Antibody Fv variants against dynein light chain Tctex-type 1

The target was Tctex-type 1, a small subunit of the dynein motor, from the fish group Clupeocephala. The sequence used may represent one domain of the protein.

Target sequence: MTGMEDYQNGNEGSFNSEEAETVVKECIENVVGGDDYSQSQVNKWTASIVERCLTQLVKQGKPYKYMVTCAVMQKTGAGLHTANSCYWDTAMDGSCTVRWENRTMYCVVSVFAVTVA

Starting Fv: VH: QVQLQQSGPEDVKPGASVKISCKASGYSSTSSFLTWNWVKQSPGKGLEWLAHIPPFEFTDYNPSLKSRATLTVDKSSSTVYLELRSLTSEDSSVYYCARTEYYDDGEIETYWGQGTTVTVSS VL: DIVMTQTPSSLPVSLGDQASISCRSSQSLLDSNGINLLEWYLQKPGQSPKLLIYKASNRASGVPDRFSGSGSGTDFTLKISRVEAEDLGIYYCFQLRSLPLTFGAGTKLELK

Structure prediction before any mutation:
């Protein structure tokens, strides 16, 4: 029965949100670093953050399809609004949302991981 | 409708701290998101924005507070707290909380507490 | 900091008059979507402030249509077409474009 342990090791099932959050936070910091909000840079930043997050998550080799969203918003009085809704396999699929800020902006990144059979 | 109820008046000595509460009651689950703000009004003067909590519980402060303030939220009781430390006579004011709800159609609703008077005297 | 300059500081009126209050910001209040992040509040004696106008020109729920807001960028105006007794108090403009958020100094609408 030693072969039955392989399916346990190869398919643990649940999404590790803390691991994903660490990856995302590093991606954000690598792209925006210590910069202040810049209207001319924000489109490039959001695209870069999403691309880096996807690249790093895919490199983990886990059996997921990923969707990543990124919102960068200058700090104003009208906060940032987002909403997520998923109809999926709650035992196998998962998501996380990372909030990051500096003095001039907020950054909110959501990752959705859907298991591929 | 949402109503905001603030804690009662505070008489304190210079150097003390106060913690003002603002509790929401009523129902408003249909908004897309909400923000909390604190506003100060000194006697015979206008309004000064102090701090806010935008969505995701970020906190931002007016630099005029010189790091003497802390916002906290108790989600279970729908209560926001403003703590002010190292008080001086210039902190004697009425303190308001305000909650703004944002809806998908671009409309907003803003609710204000009744105000909390803080008096700092020796 | 964005400085909000209101004029006049005091506006004496008779009931039924038209009233006009000006608010000028030191920087544009337009966000990246072309929305003016400016609000108008009324504070009646002994009461908390109440929102009248948001996004420079939208009336808040329950605000009579005699109130109108206009302007864009740095220059804004609140108009009251026919002043009623319940309109007396102090009017504030408030910018939400940049932290710290800032109010104008207020305009007192009062009877002559």
């Amino acid at each position: 029965m030693t072969g039955m342990e392989d399916y346990q090791n190869g398919n643990e099932g649940s999404f590790n949100s803390e691991e994903a959050e660490t990856v995302v936070k590093e991606c954000i910091e690598n792209v925006v670093g210590g910069d202040d909000y810049s209207q001319s840079q924000v489109n490039k930043w959001t695209a870069s953050i999403v691309e880096r997050c996807l690249t790093q998550l895919v490199k983990q080799g886990k059996p997921y399809k990923y969707m990543v969203t990124c919102a960068v918003m200058q700090k104003t009085g009208a906060g940032l609004h987002t909403a997520n809704s998923c109809y999926w396999d709650t035992a196998m699929d998962g998501s996380c949302t990372v909030r990051w800020e500096n003095r001039t902006m907020y950054c909110v990144v959501s990752v959705f991981a859907v298991t591929v059979a | 409708q949402v109503q905001l109820q603030q804690s009662g008046p505070e008489d304190v000595k210079p150097g003390a701290s106060v913690k003002i509460s603002c509790k929401a009651s009523g129902y408003s689950s249909t908004s897309s998101f909400l923000t909390w703000n604190w506003v100060k009004q000194s006697p015979g003067k206008g309004l000064e924005w102090l701090a806010h909590i935008p969505p995701f519980e970020f906190t931002d402060y007016n630099p005029s507070l010189k790091s003497r303030a802390t916002l906290t939220v108790d989600k279970s009781s729908s209560t926001v707290y403003l703590e002010l430390r190292s008080l001086t006579s210039e902190d004697s004011s009425v303190y308001y909380c305000a909650r703004t709800e944002y809806y998908d159609d671009g409309e907003i609703e803003t609710y204000w507490g009744q105000g909390t008077t803080v008096t700092v005297s020796s | 900091d964005i400085v909000m300059t209101q004029t006049p500081s005091s506006l004496p009126v008779s009931l039924g008059d038209q009233a006009s209050i000006s608010c000028r910001s030191s920087q544009s209040l337009l966000d990246s979507n072309g929305i003016n992040l400016l609000e108008w509040y009324l504070q009646k004696p002994g009461q908390s402030p109440k929102l009248l106008i948001y996004k420079a020109s939208n009336r808040a729920s329950g605000v009579p249509d005699r109130f109108s807001g206009s302007g864009s960028g740095t220059d804004f105006t609140l108009k009251i077409s026919r002043v009623e007794a319940e309109d007396l108090g102090i009017y504030y403009c408030f910018q939400l474009r940049s932290l710290p958020l800032t109010f104008g100094a207020g305009t007192k609408l009062e009877l002559k």

The site comprised the target loop from K75 to H81 and neighboring strand residues, including Q74, R99 to E101, Y106 and V108. Binder residues carry the prefix HC (heavy chain) or LC (light chain), numbered sequentially along each chain, and unprefixed residues belong to the target. All structures and binding effects were computational predictions, with no experimental measurements behind them. Each variant was built from, and compared with, the reference, meaning the best design up to that point.

HC D60H, in CDR-H2, was far inferior by the score. The aspartate had formed a salt bridge with K75 and a hydrogen bond to Y106, despite lying near the like-charged E101. The variant could not be placed reliably on the target. Histidine is bulkier and mostly neutral, so loss of the charge pair was a plausible cause.

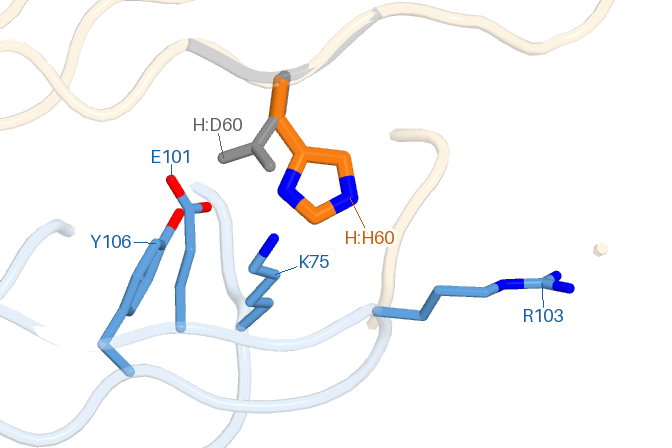
HC D60H overlaid on the reference pose near target K75, E101 and Y106, with the old side chain gray, the new one orange and target residues blue. Here and below, any dashes link polar atoms that lie close in one sampled model; only those that persist from model to model count as bonds in the text.

HC D60E also scored far below the reference and gave no dependable pose. Glutamate kept the negative charge but added a methylene. The position therefore seemed to need aspartate's short reach as well, perhaps to meet K75 and Y106 without crowding E101.

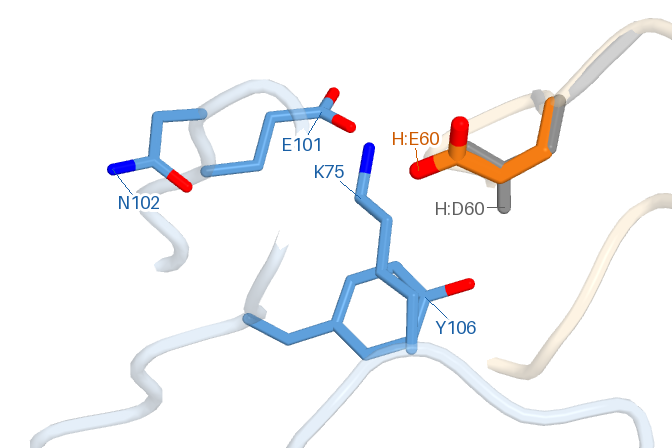
HC D60E overlaid on the reference pose near target K75, E101 and Y106.

HC T35I, in CDR-H1, was markedly inferior. The threonine had only grazed G77, and the variant's binding mode was uncertain. Isoleucine adds bulk and removes a hydroxyl, but so slight a contact did not explain the loss.

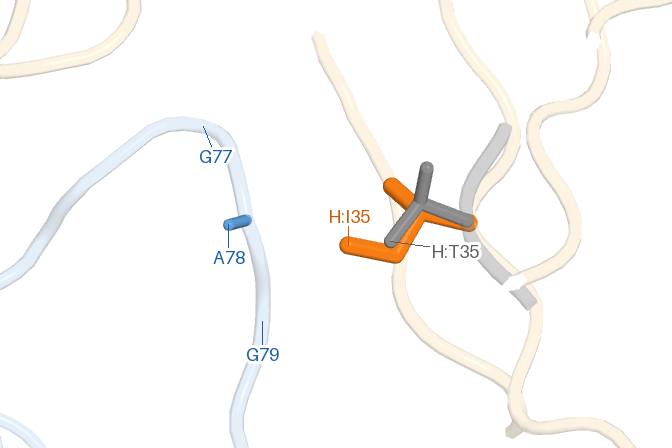
HC T35I overlaid on the reference pose beside target G77, A78 and G79.

The CDR-H2 pair HC H52R/F56Q fell far short by the score, with no credible complex. HC H52 had hydrogen-bonded to Y106, while HC F56 had rested on V108 and bonded to R99 through its backbone. A long cation might have disrupted the first contact, or a polar amide the hydrophobic packing; the two effects could not be separated.

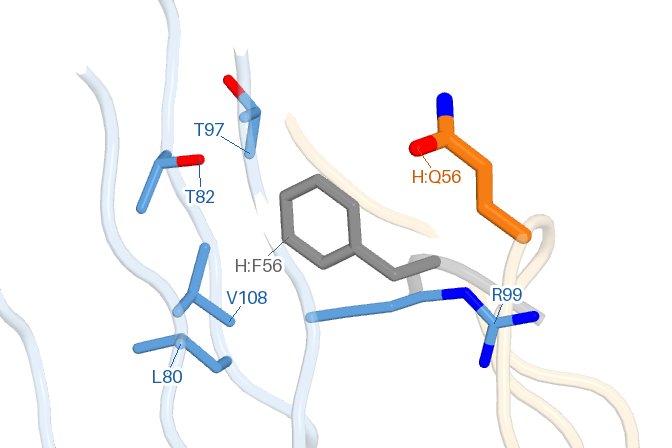
HC F56Q overlaid on the reference pose near target L80, R99 and V108.

LC L99W/L101F, in CDR-L3, was likewise far inferior. The leucines had lain against K75 and G77, respectively, and the aromatic replacements yielded no reliable pose. One or both rings may have been too large to sit so close to the target loop.

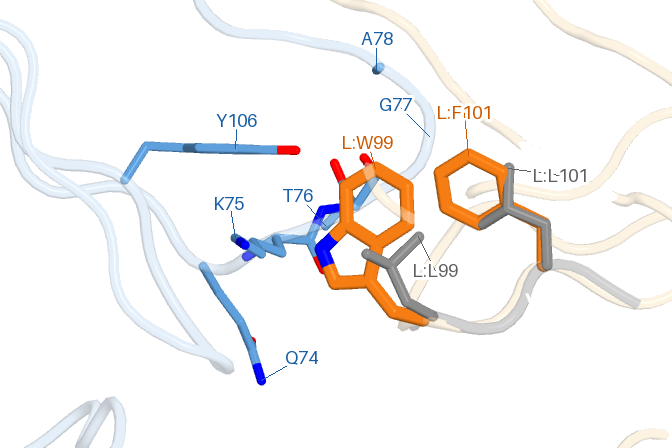
LC L99W/L101F overlaid on the reference pose along target Q74 to A78.

HC E57I/Y102F scored much worse than the reference. HC E57 in CDR-H2 had only brushed R99, and HC Y102 in CDR-H3 had packed against A78. The edits removed a charge and a hydroxyl together, and with the resulting pose uncertain, neither could be singled out.

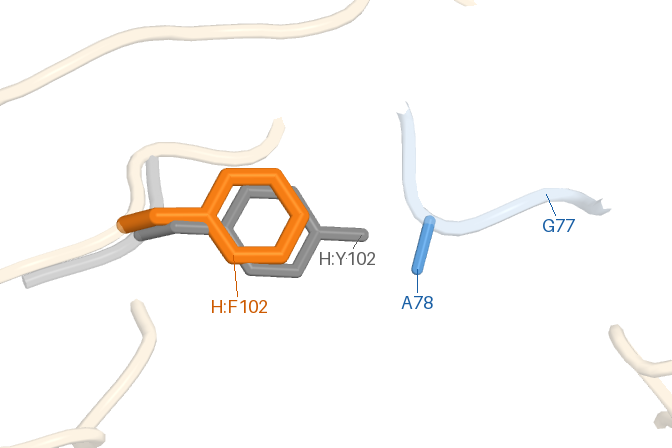
HC Y102F overlaid on the reference pose beside target G77 and A78.

LC R97Y, in CDR-L3, was superior by the score and became the reference. The arginine had hydrogen-bonded to Q74, whereas the tyrosine made only glancing contact with Q74, K75 and T76. The contacts did not account for the gain, although removing a positive charge near K75 may have helped.

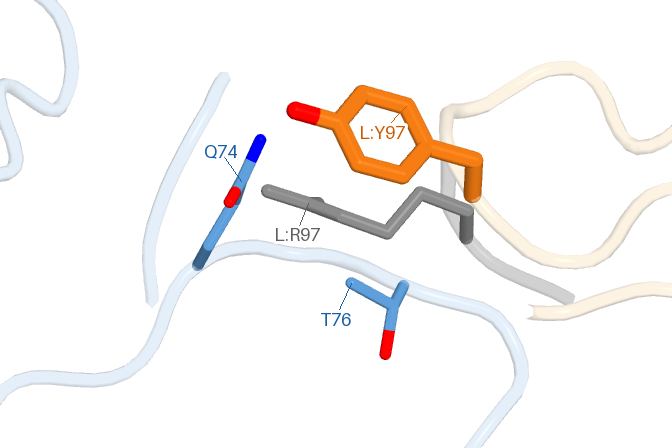
LC R97Y beside target Q74 and T76.

HC Y102L was far inferior and left the complex poorly defined. In the new reference, the tyrosine only skimmed G77, A78 and G79, so direct packing explained little. Both variants at this position had lost the hydroxyl, suggesting a role for it, although the earlier one also carried another edit.

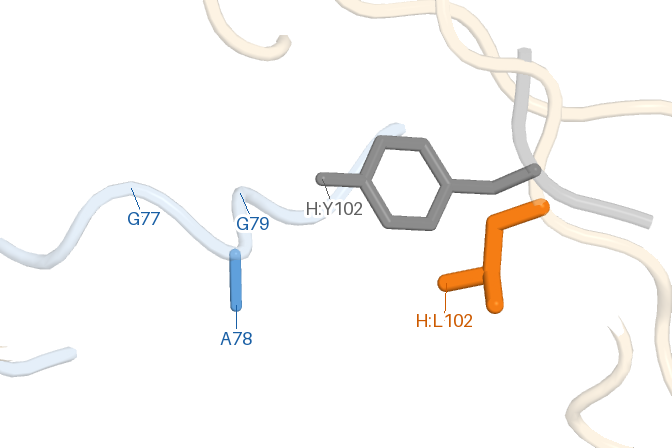
HC Y102L beside target G77, A78 and G79.

HC P54W/F56I, in CDR-H2, was inferior by the score. The proline had packed on Y106; the tryptophan kept that contact, added a hydrogen bond to it and spread over G77 to G79. The isoleucine retained the backbone bond and packing with R99 but lost V108. Elsewhere, HC H52 lost its bond to Y106 and HC P55 left G79. The indole may have displaced its neighbors, though the shorter side chain at HC 56 could equally have been responsible.

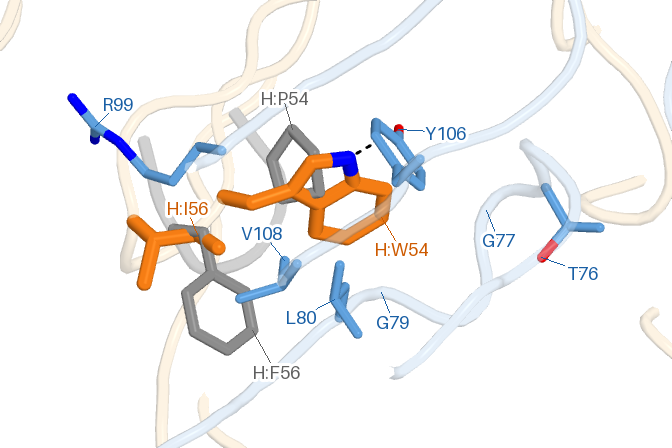
HC P54W/F56I with target G77, G79, R99, Y106 and V108.

HC F58G, also in CDR-H2, ranked far beneath the reference. The phenylalanine had covered R99, W100, E101, Y106 and V108, and without it no convincing pose emerged. Glycine removed that broad contact with the strands and probably loosened the binder loop too.

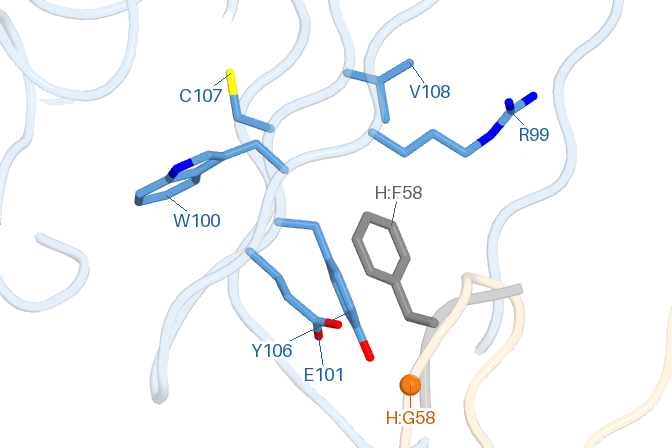
HC F58G facing target R99, W100, E101, Y106 and V108.

HC F33N with LC S32E, in CDR-H1 and CDR-L1, was far superior by the score, and both edits were carried forward. The phenylalanine had packed against G79, L80 and H81. The asparagine stayed on H81 and hydrogen-bonded to it and to the T82 backbone, suggesting that a small amide suited this polar end of the loop. The glutamate kept the serine's packing on Q39 and added a hydrogen bond to Y37. New packing appeared between HC Y102 and G79, HC D104 and H81, and LC L37 and A78, while HC P55 lost G79. This variant alone could not divide the credit.

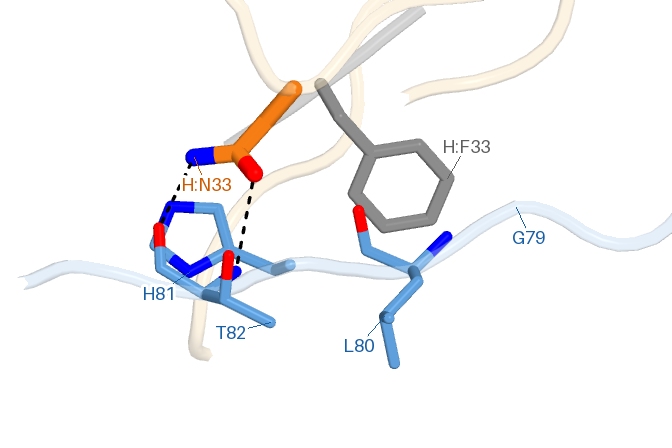
HC F33N with target G79, L80, H81 and T82.

HC D60Y was inferior by a wide margin, with no trustworthy pose. The aspartate had still held its salt bridge to K75, and had both packed against and bonded to Y106. A large neutral ring could not supply the charge pair, and all replacements here pointed to a need for a short acid.

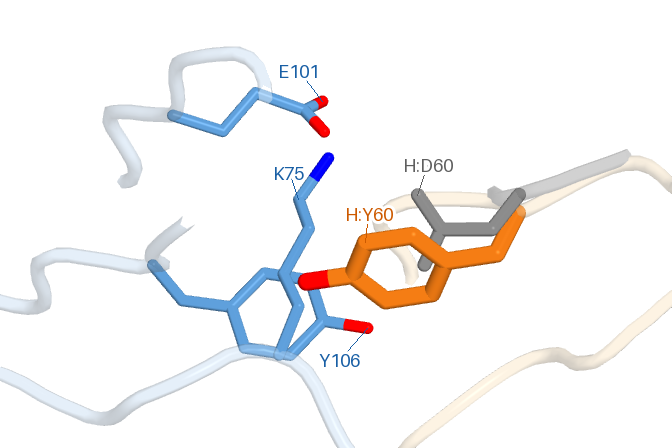
HC D60Y overlaid on the reference pose near target K75, E101 and Y106.

HC P54A was superior and became the reference. Alanine packed on Y106 as proline had. Around it, HC P55 gained contact with G79 and L80, and HC F56 gained M73 while losing T97. A small residue free of proline's ring constraint may have let CDR-H2 settle better, consistent with the poorer showing of the tryptophan-containing variant.

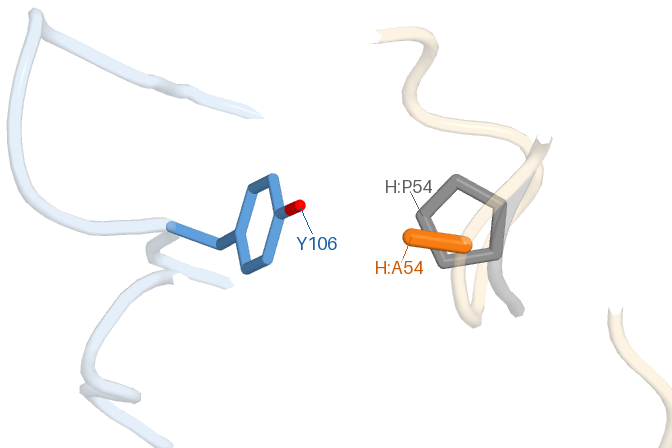
HC P54A against target Y106.

The reversion LC E32S was about level by the score, so the reference kept its glutamate. Serine gave up the hydrogen bond to Y37 but formed one to Q39 and still packed there. Either polar residue thus seemed adequate, implying that HC F33N had supplied most of the earlier paired gain.

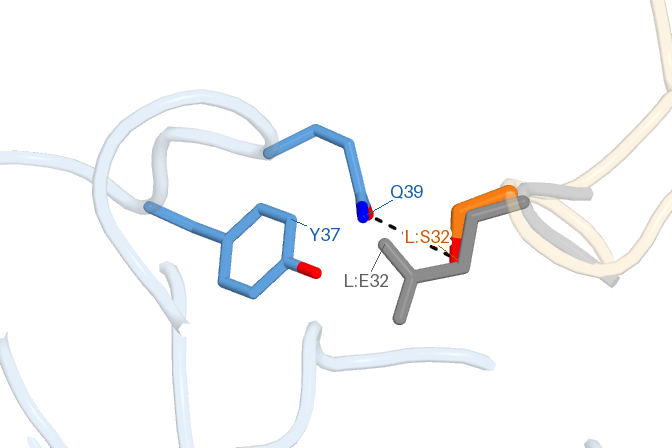
LC E32S with target Y37 and Q39.

The best design carried HC F33N/P54A and LC S32E/R97Y. It was far superior to the start by the score, and its interface was predicted with confidence.

Final Fv: VH: QVQLQQSGPEDVKPGASVKISCKASGYSSTSSNLTWNWVKQSPGKGLEWLAHIAPFEFTDYNPSLKSRATLTVDKSSSTVYLELRSLTSEDSSVYYCARTEYYDDGEIETYWGQGTTVTVSS VL: DIVMTQTPSSLPVSLGDQASISCRSSQSLLDENGINLLEWYLQKPGQSPKLLIYKASNRASGVPDRFSGSGSGTDFTLKISRVEAEDLGIYYCFQLYSLPLTFGAGTKLELK

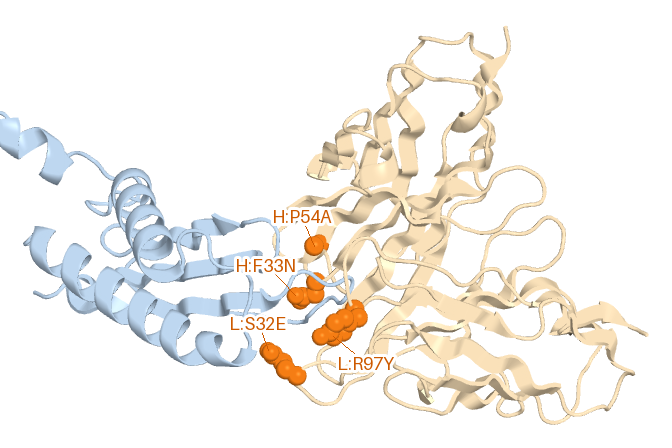
The final complex, with the target pale blue, the binder pale orange and side chains differing from the start as orange spheres.

On the target strands, the predictions favored a short acid at HC 60 for K75 and Y106, phenylalanine at HC 58 across R99 to E101, Y106 and V108, and a small residue at HC 54. HC H52 and HC F56 contributed contacts and were best retained, though they were edited only in pairs. Along the target loop, the predictions favored a small amide at HC 33 for H81 and T82, tyrosine over arginine at LC 97, and tyrosine at HC 102, which in the final model hydrogen-bonded to the G79 backbone and, through its own backbone, to H81. LC 32 accepted either serine or glutamate. The changes to avoid were lengthening or neutralizing HC D60, stripping the ring from HC F58, and adding bulk beside G77, whether through isoleucine at HC 35 or paired aromatics at LC 99 and LC 101.